A phenylalanine stood on a loop of the target, a glutaredoxin from Alphaproteobacteria, immediately before the first cysteine of its CPFC motif, and the starting nanobody gathered side chains around its ring. All structures and outcomes described here were computed, and none was measured at the bench.

Target sequence: MANIEVYTTPFCPFCHRAKSLLESKGVSFTEIDVMMEPAKRSEMRERAGGRNTVPQVFIDGRHIGGCDDLTALDRAGGLDPLLGPQE

Starting nanobody: EVQLVESGGGVVQPGRSLRLSCAASGFTFSSYSMHWVRQAPGKGLEWIGLIDEYGTTKYNPSLKSLVTISRDDSTNTLYLQMNSLRAEDTAIYYCARMDSYTYSLDYWGKGTLVTVSS

Modelled complex:
Amino acid sequence: MANIEVYTTPFCPFCHRAKSLLESKGVSFTEIDVMMEPAKRSEMRERAGGRNTVPQVFIDGRHIGGCDDLTALDRAGGLDPLLGPQE
Amino acid sequence: EVQLVESGGGVVQPGRSLRLSCAASGFTFSSYSMHWVRQAPGKGLEWIGLIDEYGTTKYNPSLKSLVTISRDDSTNTLYLQMNSLRAEDTAIYYCARMDSYTYSLDYWGKGTLVTVSS
Repeated sequence: MANIEVYTTPFCPFCHRAKSLLESKGVSFTEIDVMMEPAKRSEMRERAGGRNTVPQVFIDGRHIGGCDDLTALDRAGGLDPLLGPQE
Repeated sequence: EVQLVESGGGVVQPGRSLRLSCAASGFTFSSYSMHWVRQAPGKGLEWIGLIDEYGTTKYNPSLKSLVTISRDDSTNTLYLQMNSLRAEDTAIYYCARMDSYTYSLDYWGKGTLVTVSS
């Protein structure tokens, strides 16, 4: 199974959209809430090439990007190969 | 420079009410969602609730019956009304500003201590 990590905050509409897309694929993911966690936000920024916005999506350690990047990857047919085959 | 200063904490008896204030300066207060967060001794942070720039409130479901958040944009002041206080409500209470771009609490006050004790 792919190791999927999503940095989020509770009140971010783009975070909800990104999670909904992943849920529609039937996959599990780890949600990392950064609203009150400065150390985890710094970790996100470092892993995301300096981006300080949420969401930020990582699949098997590869930085996919935010909600728009995830959506664009899915529309291009590139997301499903990264998620499967599931073990 | 953004500053948030909480006040109104102290020792109160169980069952009583208390209103906390948060004085804001250094930014356009009326344009920001403002939050209350607390930390009990030896515990992690617990989100209490928010009031957004339009006056809409949202609350932690476990605290909803105990708290009311309000704001006065003319005085740049955020309020937390707490009722029916219990010993488990003993905590440091912080006000915080939510950044509208990152959706994180980017500036915090130093907190005000509320002790609920007989």

With each chain numbered sequentially, rather than by an antibody scheme, that phenylalanine was target F11. Binder H35, W47, L50, M98 and Y103 surrounded it. On another target loop, M36 lay against the binder's framework residues V37, L45, W47 and W108, while CDR3 met target M35 and reached toward R41, N52 and T53. Each mutant was made from the best design so far, called the parent, and judged against it.

## Mutant 1: L50N

Binder L50, in CDR2, rested against target F11. Its replacement by asparagine was predicted to be advantageous, and this mutant became the parent. N50 still lay against the same ring, so the contacts did not explain the gain.

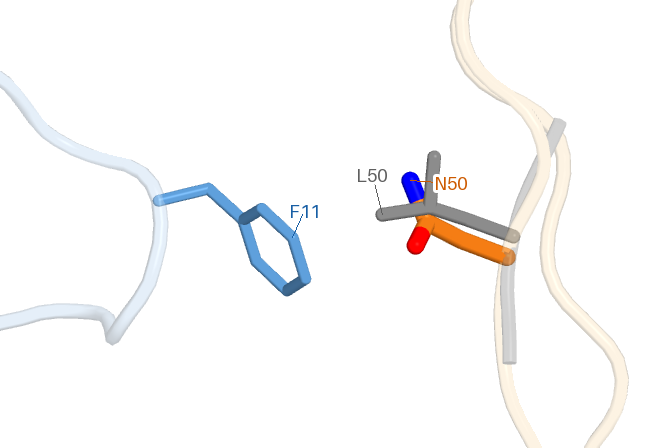
L50N is shown beside target F11, with the old side chain in gray, the new one in orange and the target in blue. Only one of the repeated predictions is pictured each time, with dashes for its possible hydrogen bonds; the description keeps to bonds found in a majority of the models.

## Mutant 2: S104L

In CDR3, leucine replaced S104, which touched target M35. The prediction was that this was damaging, and serine stayed. L104 contacted target V34 and R41 instead of M35, and neighbouring binder L105 lost its main-chain hydrogen bond with M35. Accommodating the branched side chain may have pulled the loop out of register.

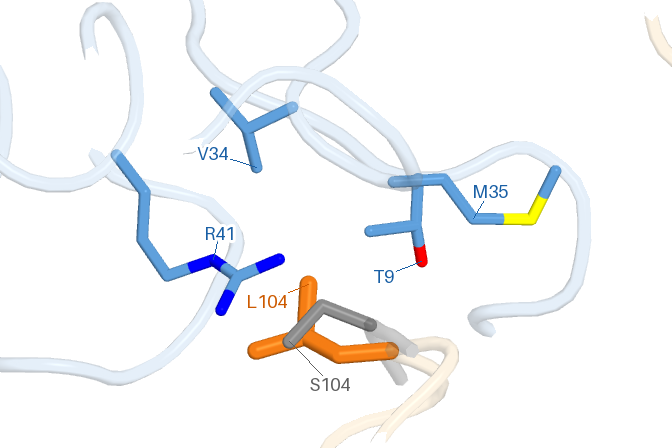
S104L is shown with target T9, V34, M35 and R41.

## Mutant 3: L105F

CDR3 residue L105, besides making that backbone bond, nestled against target M35 and M36. Phenylalanine here was predicted to be severely damaging and was not kept. The nanobody could no longer be placed reliably on the target. Plausibly the rigid ring was too bulky for a spot where the two backbones had to approach closely.

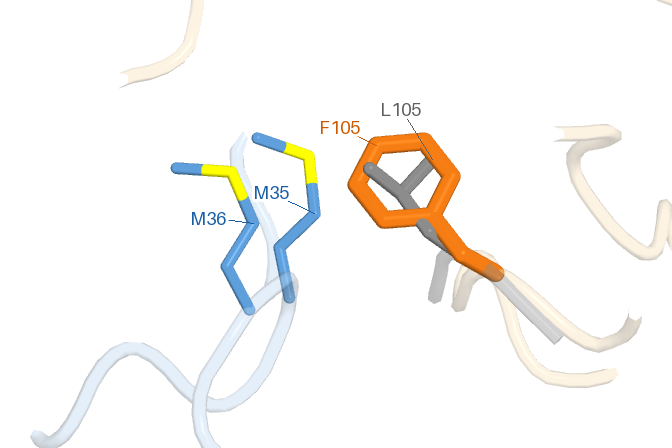
L105F appears next to target M35 and M36.

## Mutant 4: H35F

The replacement H35F altered a CDR1 histidine that leaned on target F11. It was predicted to be highly damaging, so the parent kept its histidine. No trustworthy arrangement of the complex emerged. Another aromatic ring was apparently not enough, and the smaller size or polar nitrogens of histidine may have mattered.

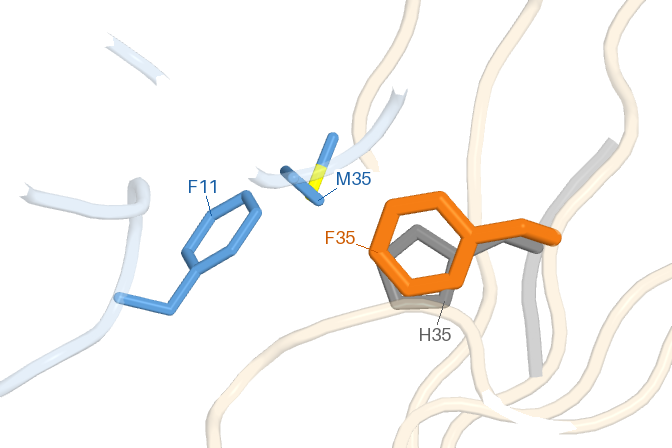
H35F is drawn with target F11 and M35.

## Mutant 5: Y103R

Binder Y103 lay across target T9, F11, C12 and P13 and made a backbone hydrogen bond to T9. Putting arginine at this CDR3 position was predicted to be very damaging, and tyrosine remained. The binding geometry became uncertain. A flexible, charged chain was probably a poor substitute for a flat ring on this largely nonpolar stretch.

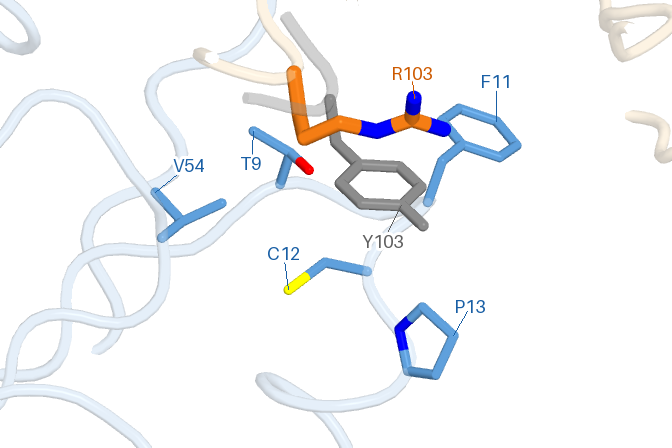
Y103R is shown among target T9, F11, C12, P13 and V54.

## Mutant 6: T102K

In the parent, CDR3 residue T102 only grazed target T9, R41, N52 and V54. Lysine in its place was predicted to be damaging and was dropped. K102 did settle against R41 and form a backbone hydrogen bond to it, but bringing a positive charge near the arginine may have cost more than those contacts returned.

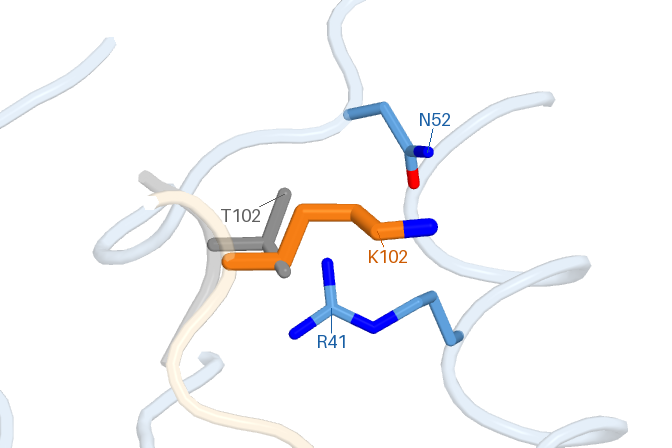
T102K appears with target R41 and N52.

## Mutant 7: M98G

M98G removed a CDR3 side chain that contacted target F11 and M35 in the parent. The loss was predicted to be severely damaging, and methionine was retained. There was no dependable model of the complex to inspect. Glycine likely left a gap between these hydrophobic target residues, and it may also have loosened the base of CDR3.

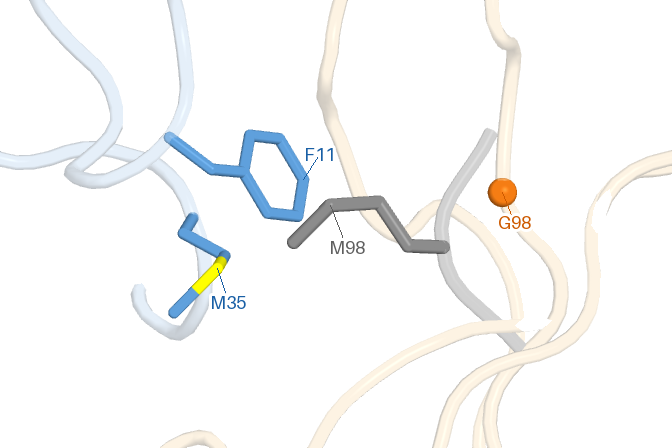
M98G is drawn beside target F11 and M35.

## Mutant 8: T102G

Glycine next replaced binder T102, with its faint contacts around target R41 and N52. This was predicted to be strongly damaging, and the parent stood. The nanobody had no well-defined placement. Such light contacts could hardly account for so large an effect, which suggested that added flexibility had disturbed the shape of CDR3.

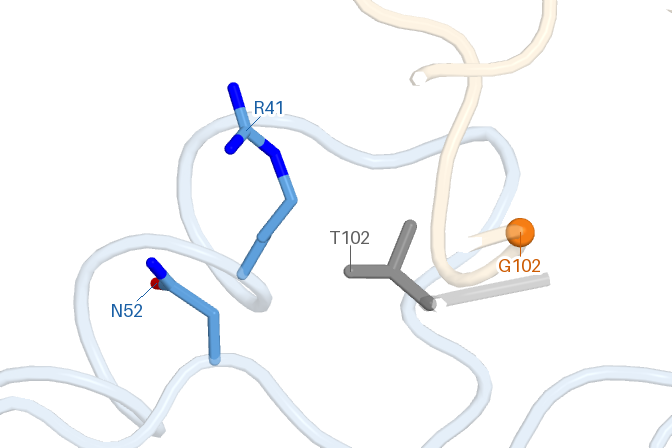
T102G is shown near target R41 and N52.

## Mutant 9: T102N

The same lightly engaged threonine was exchanged for asparagine, another small, neutral, polar residue. The replacement was predicted to be tolerated, leaving the design essentially level with the parent, and it was not carried forward. N102 lay against target R41 and made a backbone hydrogen bond to it. Lysine had made the same contacts, which supported the idea that its charge or length was the liability.

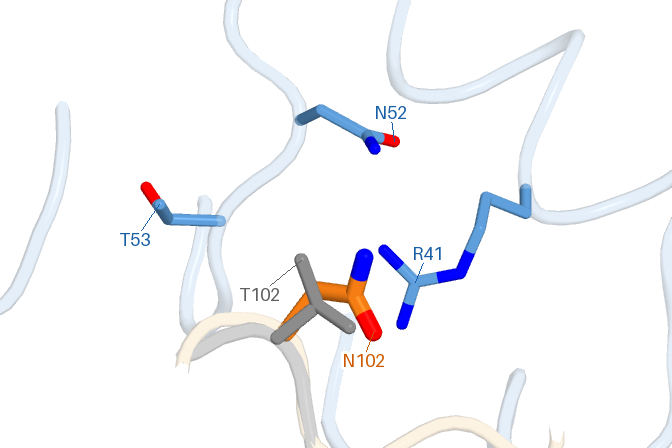
T102N appears alongside target R41, N52 and T53.

## Mutant 10: T102D

Aspartate brought a negative charge to the place where binder T102 skimmed target R41 and N52. The predicted effect was damaging, so threonine again stayed. D102 contacted R41, formed a salt bridge and a backbone hydrogen bond with it, and hydrogen-bonded to N52. Meanwhile binder S104 lost its contact with target M35. That loss, along with the cost of stripping water from a carboxylate, may have outweighed the new polar bonds.

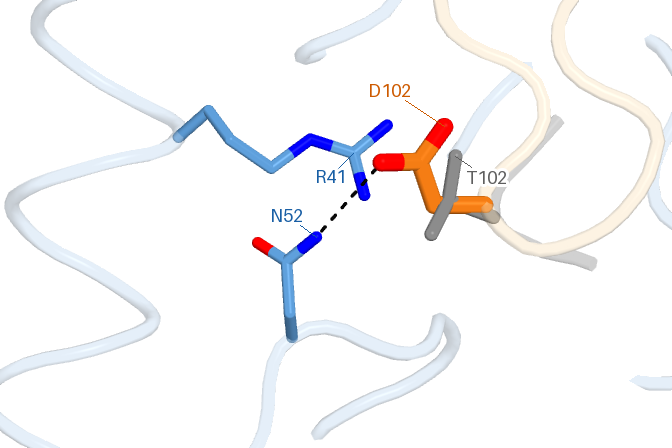
T102D is drawn with target R41 and N52.

## Mutant 11: Y101R and S104Y

Two CDR3 residues changed together: Y101, which rested on target T53, became arginine, and S104, against target M35, became tyrosine. The pair was predicted to be advantageous, and both replacements entered the parent.

R101 had no persistent contact with the target. Y104 kept the M35 contact, lay against R41, and hydrogen-bonded to both R41 and the backbone of target N52. A phenol ring could plausibly serve both the nonpolar and polar parts of this patch, but the mutant did not separate the contributions of its two replacements.

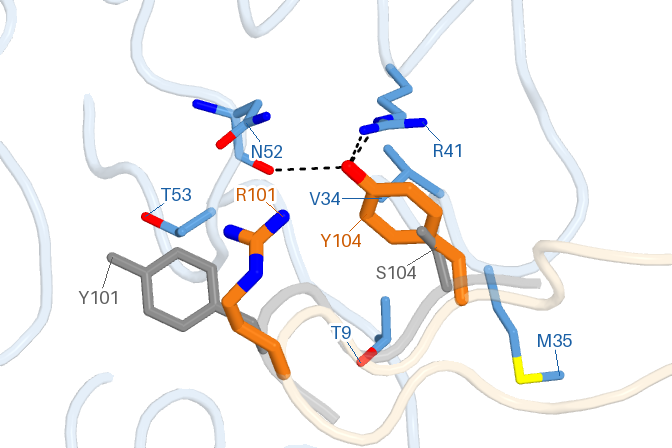
Y101R and S104Y are shown with target M35, R41, N52, T53 and nearby residues.

## Mutant 12: Y104L

Leucine replaced the new binder Y104, which spanned target M35, R41 and N52. It was predicted to be very damaging, and tyrosine was kept. L104 touched target V34, M35 and R41 but made neither of the hydrogen bonds. Since leucine had also fared worse than serine, hydrophobic bulk alone seemed not to suit this position.

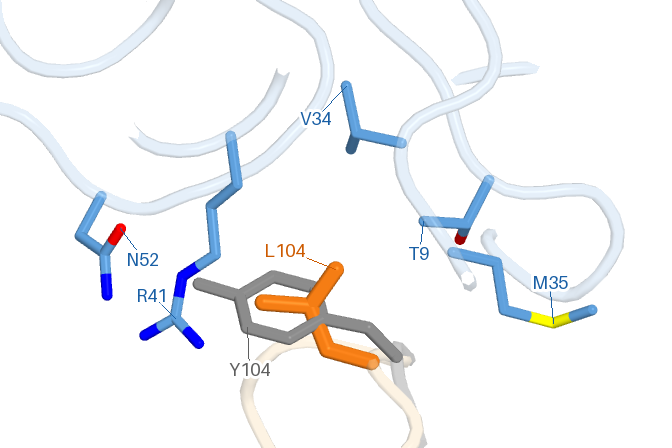
Y104L appears among target T9, V34, M35, R41 and N52.

## Mutant 13: R101E and Y104E

Glutamate replaced both binder R101, which had no stable partner on the target, and Y104, which engaged target M35, R41 and N52. Together they were predicted to be severely damaging, and neither was adopted. E101 likewise found no lasting contact. E104 lay against R41 in a salt bridge but gave up M35 and N52. Losing the ring was a plausible cause, although the charge reversal at binder position 101 could have contributed.

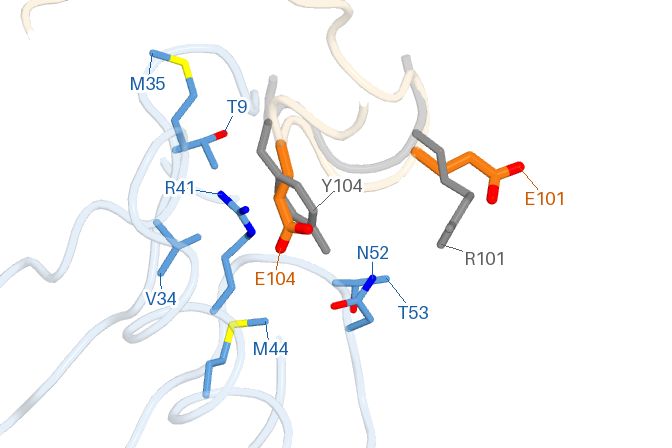
R101E and Y104E are drawn with target residues including M35, R41, N52 and T53.

## Mutant 14: Y104A

Y104A cut the binder side chain that reached target M35, R41 and N52 back to a methyl group. The truncation was predicted to be damaging, though less so than leucine, and the parent was unchanged. A104 only brushed target V34, M35 and R41, while binder M98 gained a contact with M35. The comparison suggested that the tyrosine was doing useful work, and that a vacancy here cost less than an ill-fitting side chain.

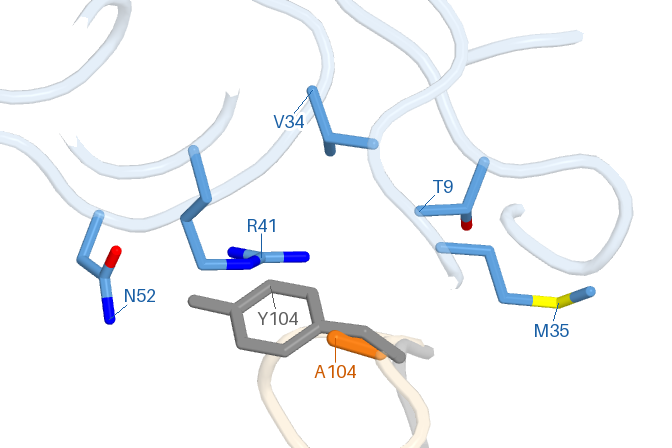
Y104A is shown with target T9, V34, M35, R41 and N52.

## Mutant 15: Y104E and L105F

This mutant combined glutamate in place of binder Y104, the partner of target M35, R41 and N52, with phenylalanine in place of L105, which sat on target M35 and M36. The combination was predicted to be highly damaging and was discarded. No credible docked structure resulted. L105F alone had done much the same in an earlier parent, so the share due to glutamate could not be judged.

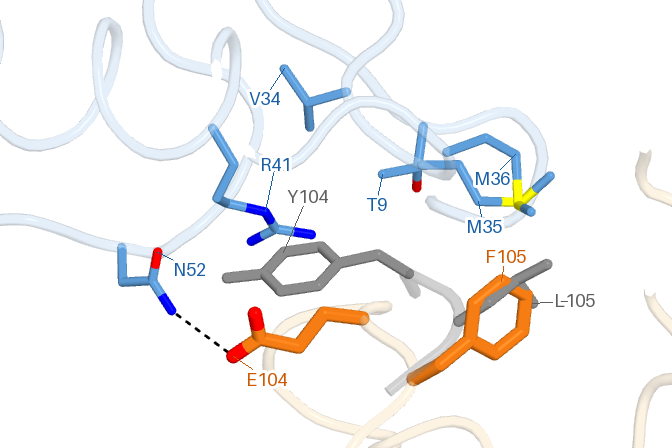
Y104E and L105F appear with target residues including M35, M36, R41 and N52.

## Mutant 16: Y104W

Tryptophan replaced binder Y104, exchanging the phenol that contacted target M35 and hydrogen-bonded to R41 and N52 for a larger indole. This was predicted to be advantageous, and the mutant became the parent.

W104 fitted against target T9, V34, M35, R41, M44 and N52. The tyrosine's hydrogen bonds were gone, and binder Y103 no longer rested on T9, although it kept its backbone bond there. The broad ring probably filled the space between the target's loops and the helix bearing R41 and M44 well enough to repay those losses.

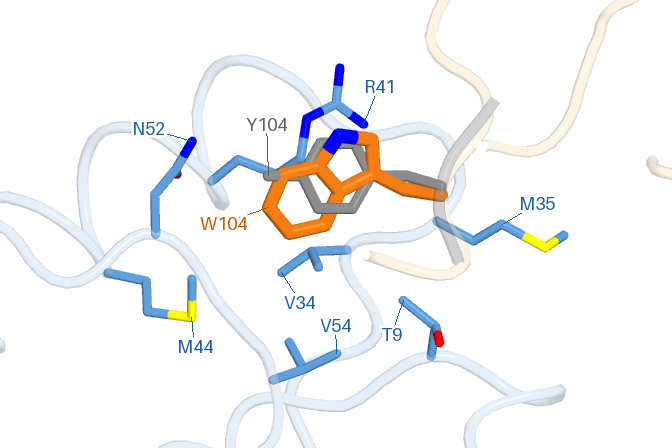
Y104W is drawn among target T9, V34, M35, R41, M44, N52 and V54.

## Mutant 17: W104E

Binder W104, with contacts stretching from target T9 and M35 to R41 and M44, was changed to glutamate. The replacement was predicted to be severely damaging, and tryptophan stayed. E104 engaged only R41, lying against it and forming a salt bridge. Binder Y103 settled back onto target T9 but lost its backbone hydrogen bond there. A charge pair apparently could not make up for the surface the indole had covered.

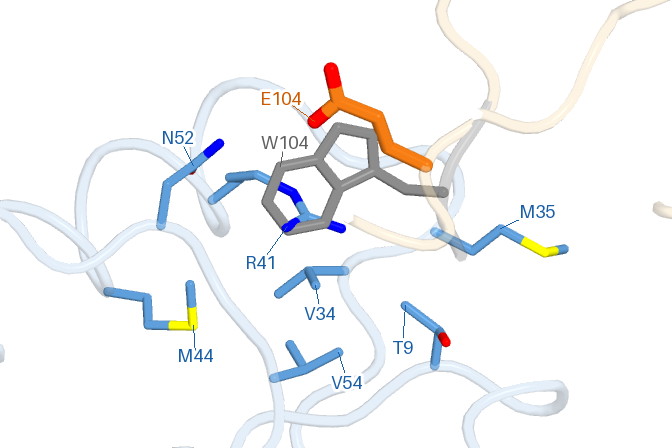
W104E is shown with target T9, V34, M35, R41, M44, N52 and V54.

## The resulting design

The best design overall was mutant 16, which carried L50N, Y101R and S104W relative to the start. Together these were predicted to be strongly advantageous, and the interface was modelled with confidence.

Final sequence: EVQLVESGGGVVQPGRSLRLSCAASGFTFSSYSMHWVRQAPGKGLEWIGNIDEYGTTKYNPSLKSLVTISRDDSTNTLYLQMNSLRAEDTAIYYCARMDSRTYWLDYWGKGTLVTVSS

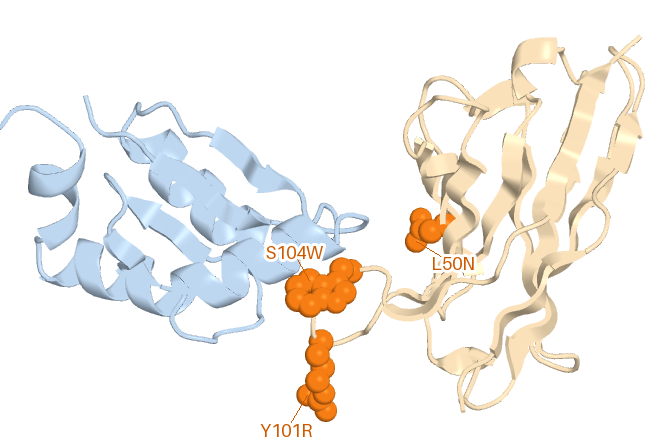
The whole final complex is shown with the target in pale blue, the binder in pale orange and the side chains that differ from the start as orange spheres.

## What the target wanted

The predictions favored a binder that enclosed target F11 and covered M35 and M36. Around F11, they preferred binder histidine to phenylalanine at 35, asparagine to leucine at 50, methionine to glycine at 98 and tyrosine to arginine at 103. Binder W47 and K58 also touched that ring, and V37, L45, W47 and W108 covered target M36, although none of these was varied.

In CDR3, the predictions favored a large, flat aromatic at 104, best of all tryptophan, flanked by Y103 and L105 with their backbone hydrogen bonds to target T9 and M35. Binder position 102 did best with a small, neutral, polar residue, threonine or asparagine, while the value of R101 was never isolated. The things to avoid were glycine at 98 or 102, a charge at 102, leucine, alanine or glutamate at 104, and phenylalanine at 105. Every mutant that formed a salt bridge to target R41 fell behind its parent, so in these models that arginine was better covered with a ring than paired with an acid.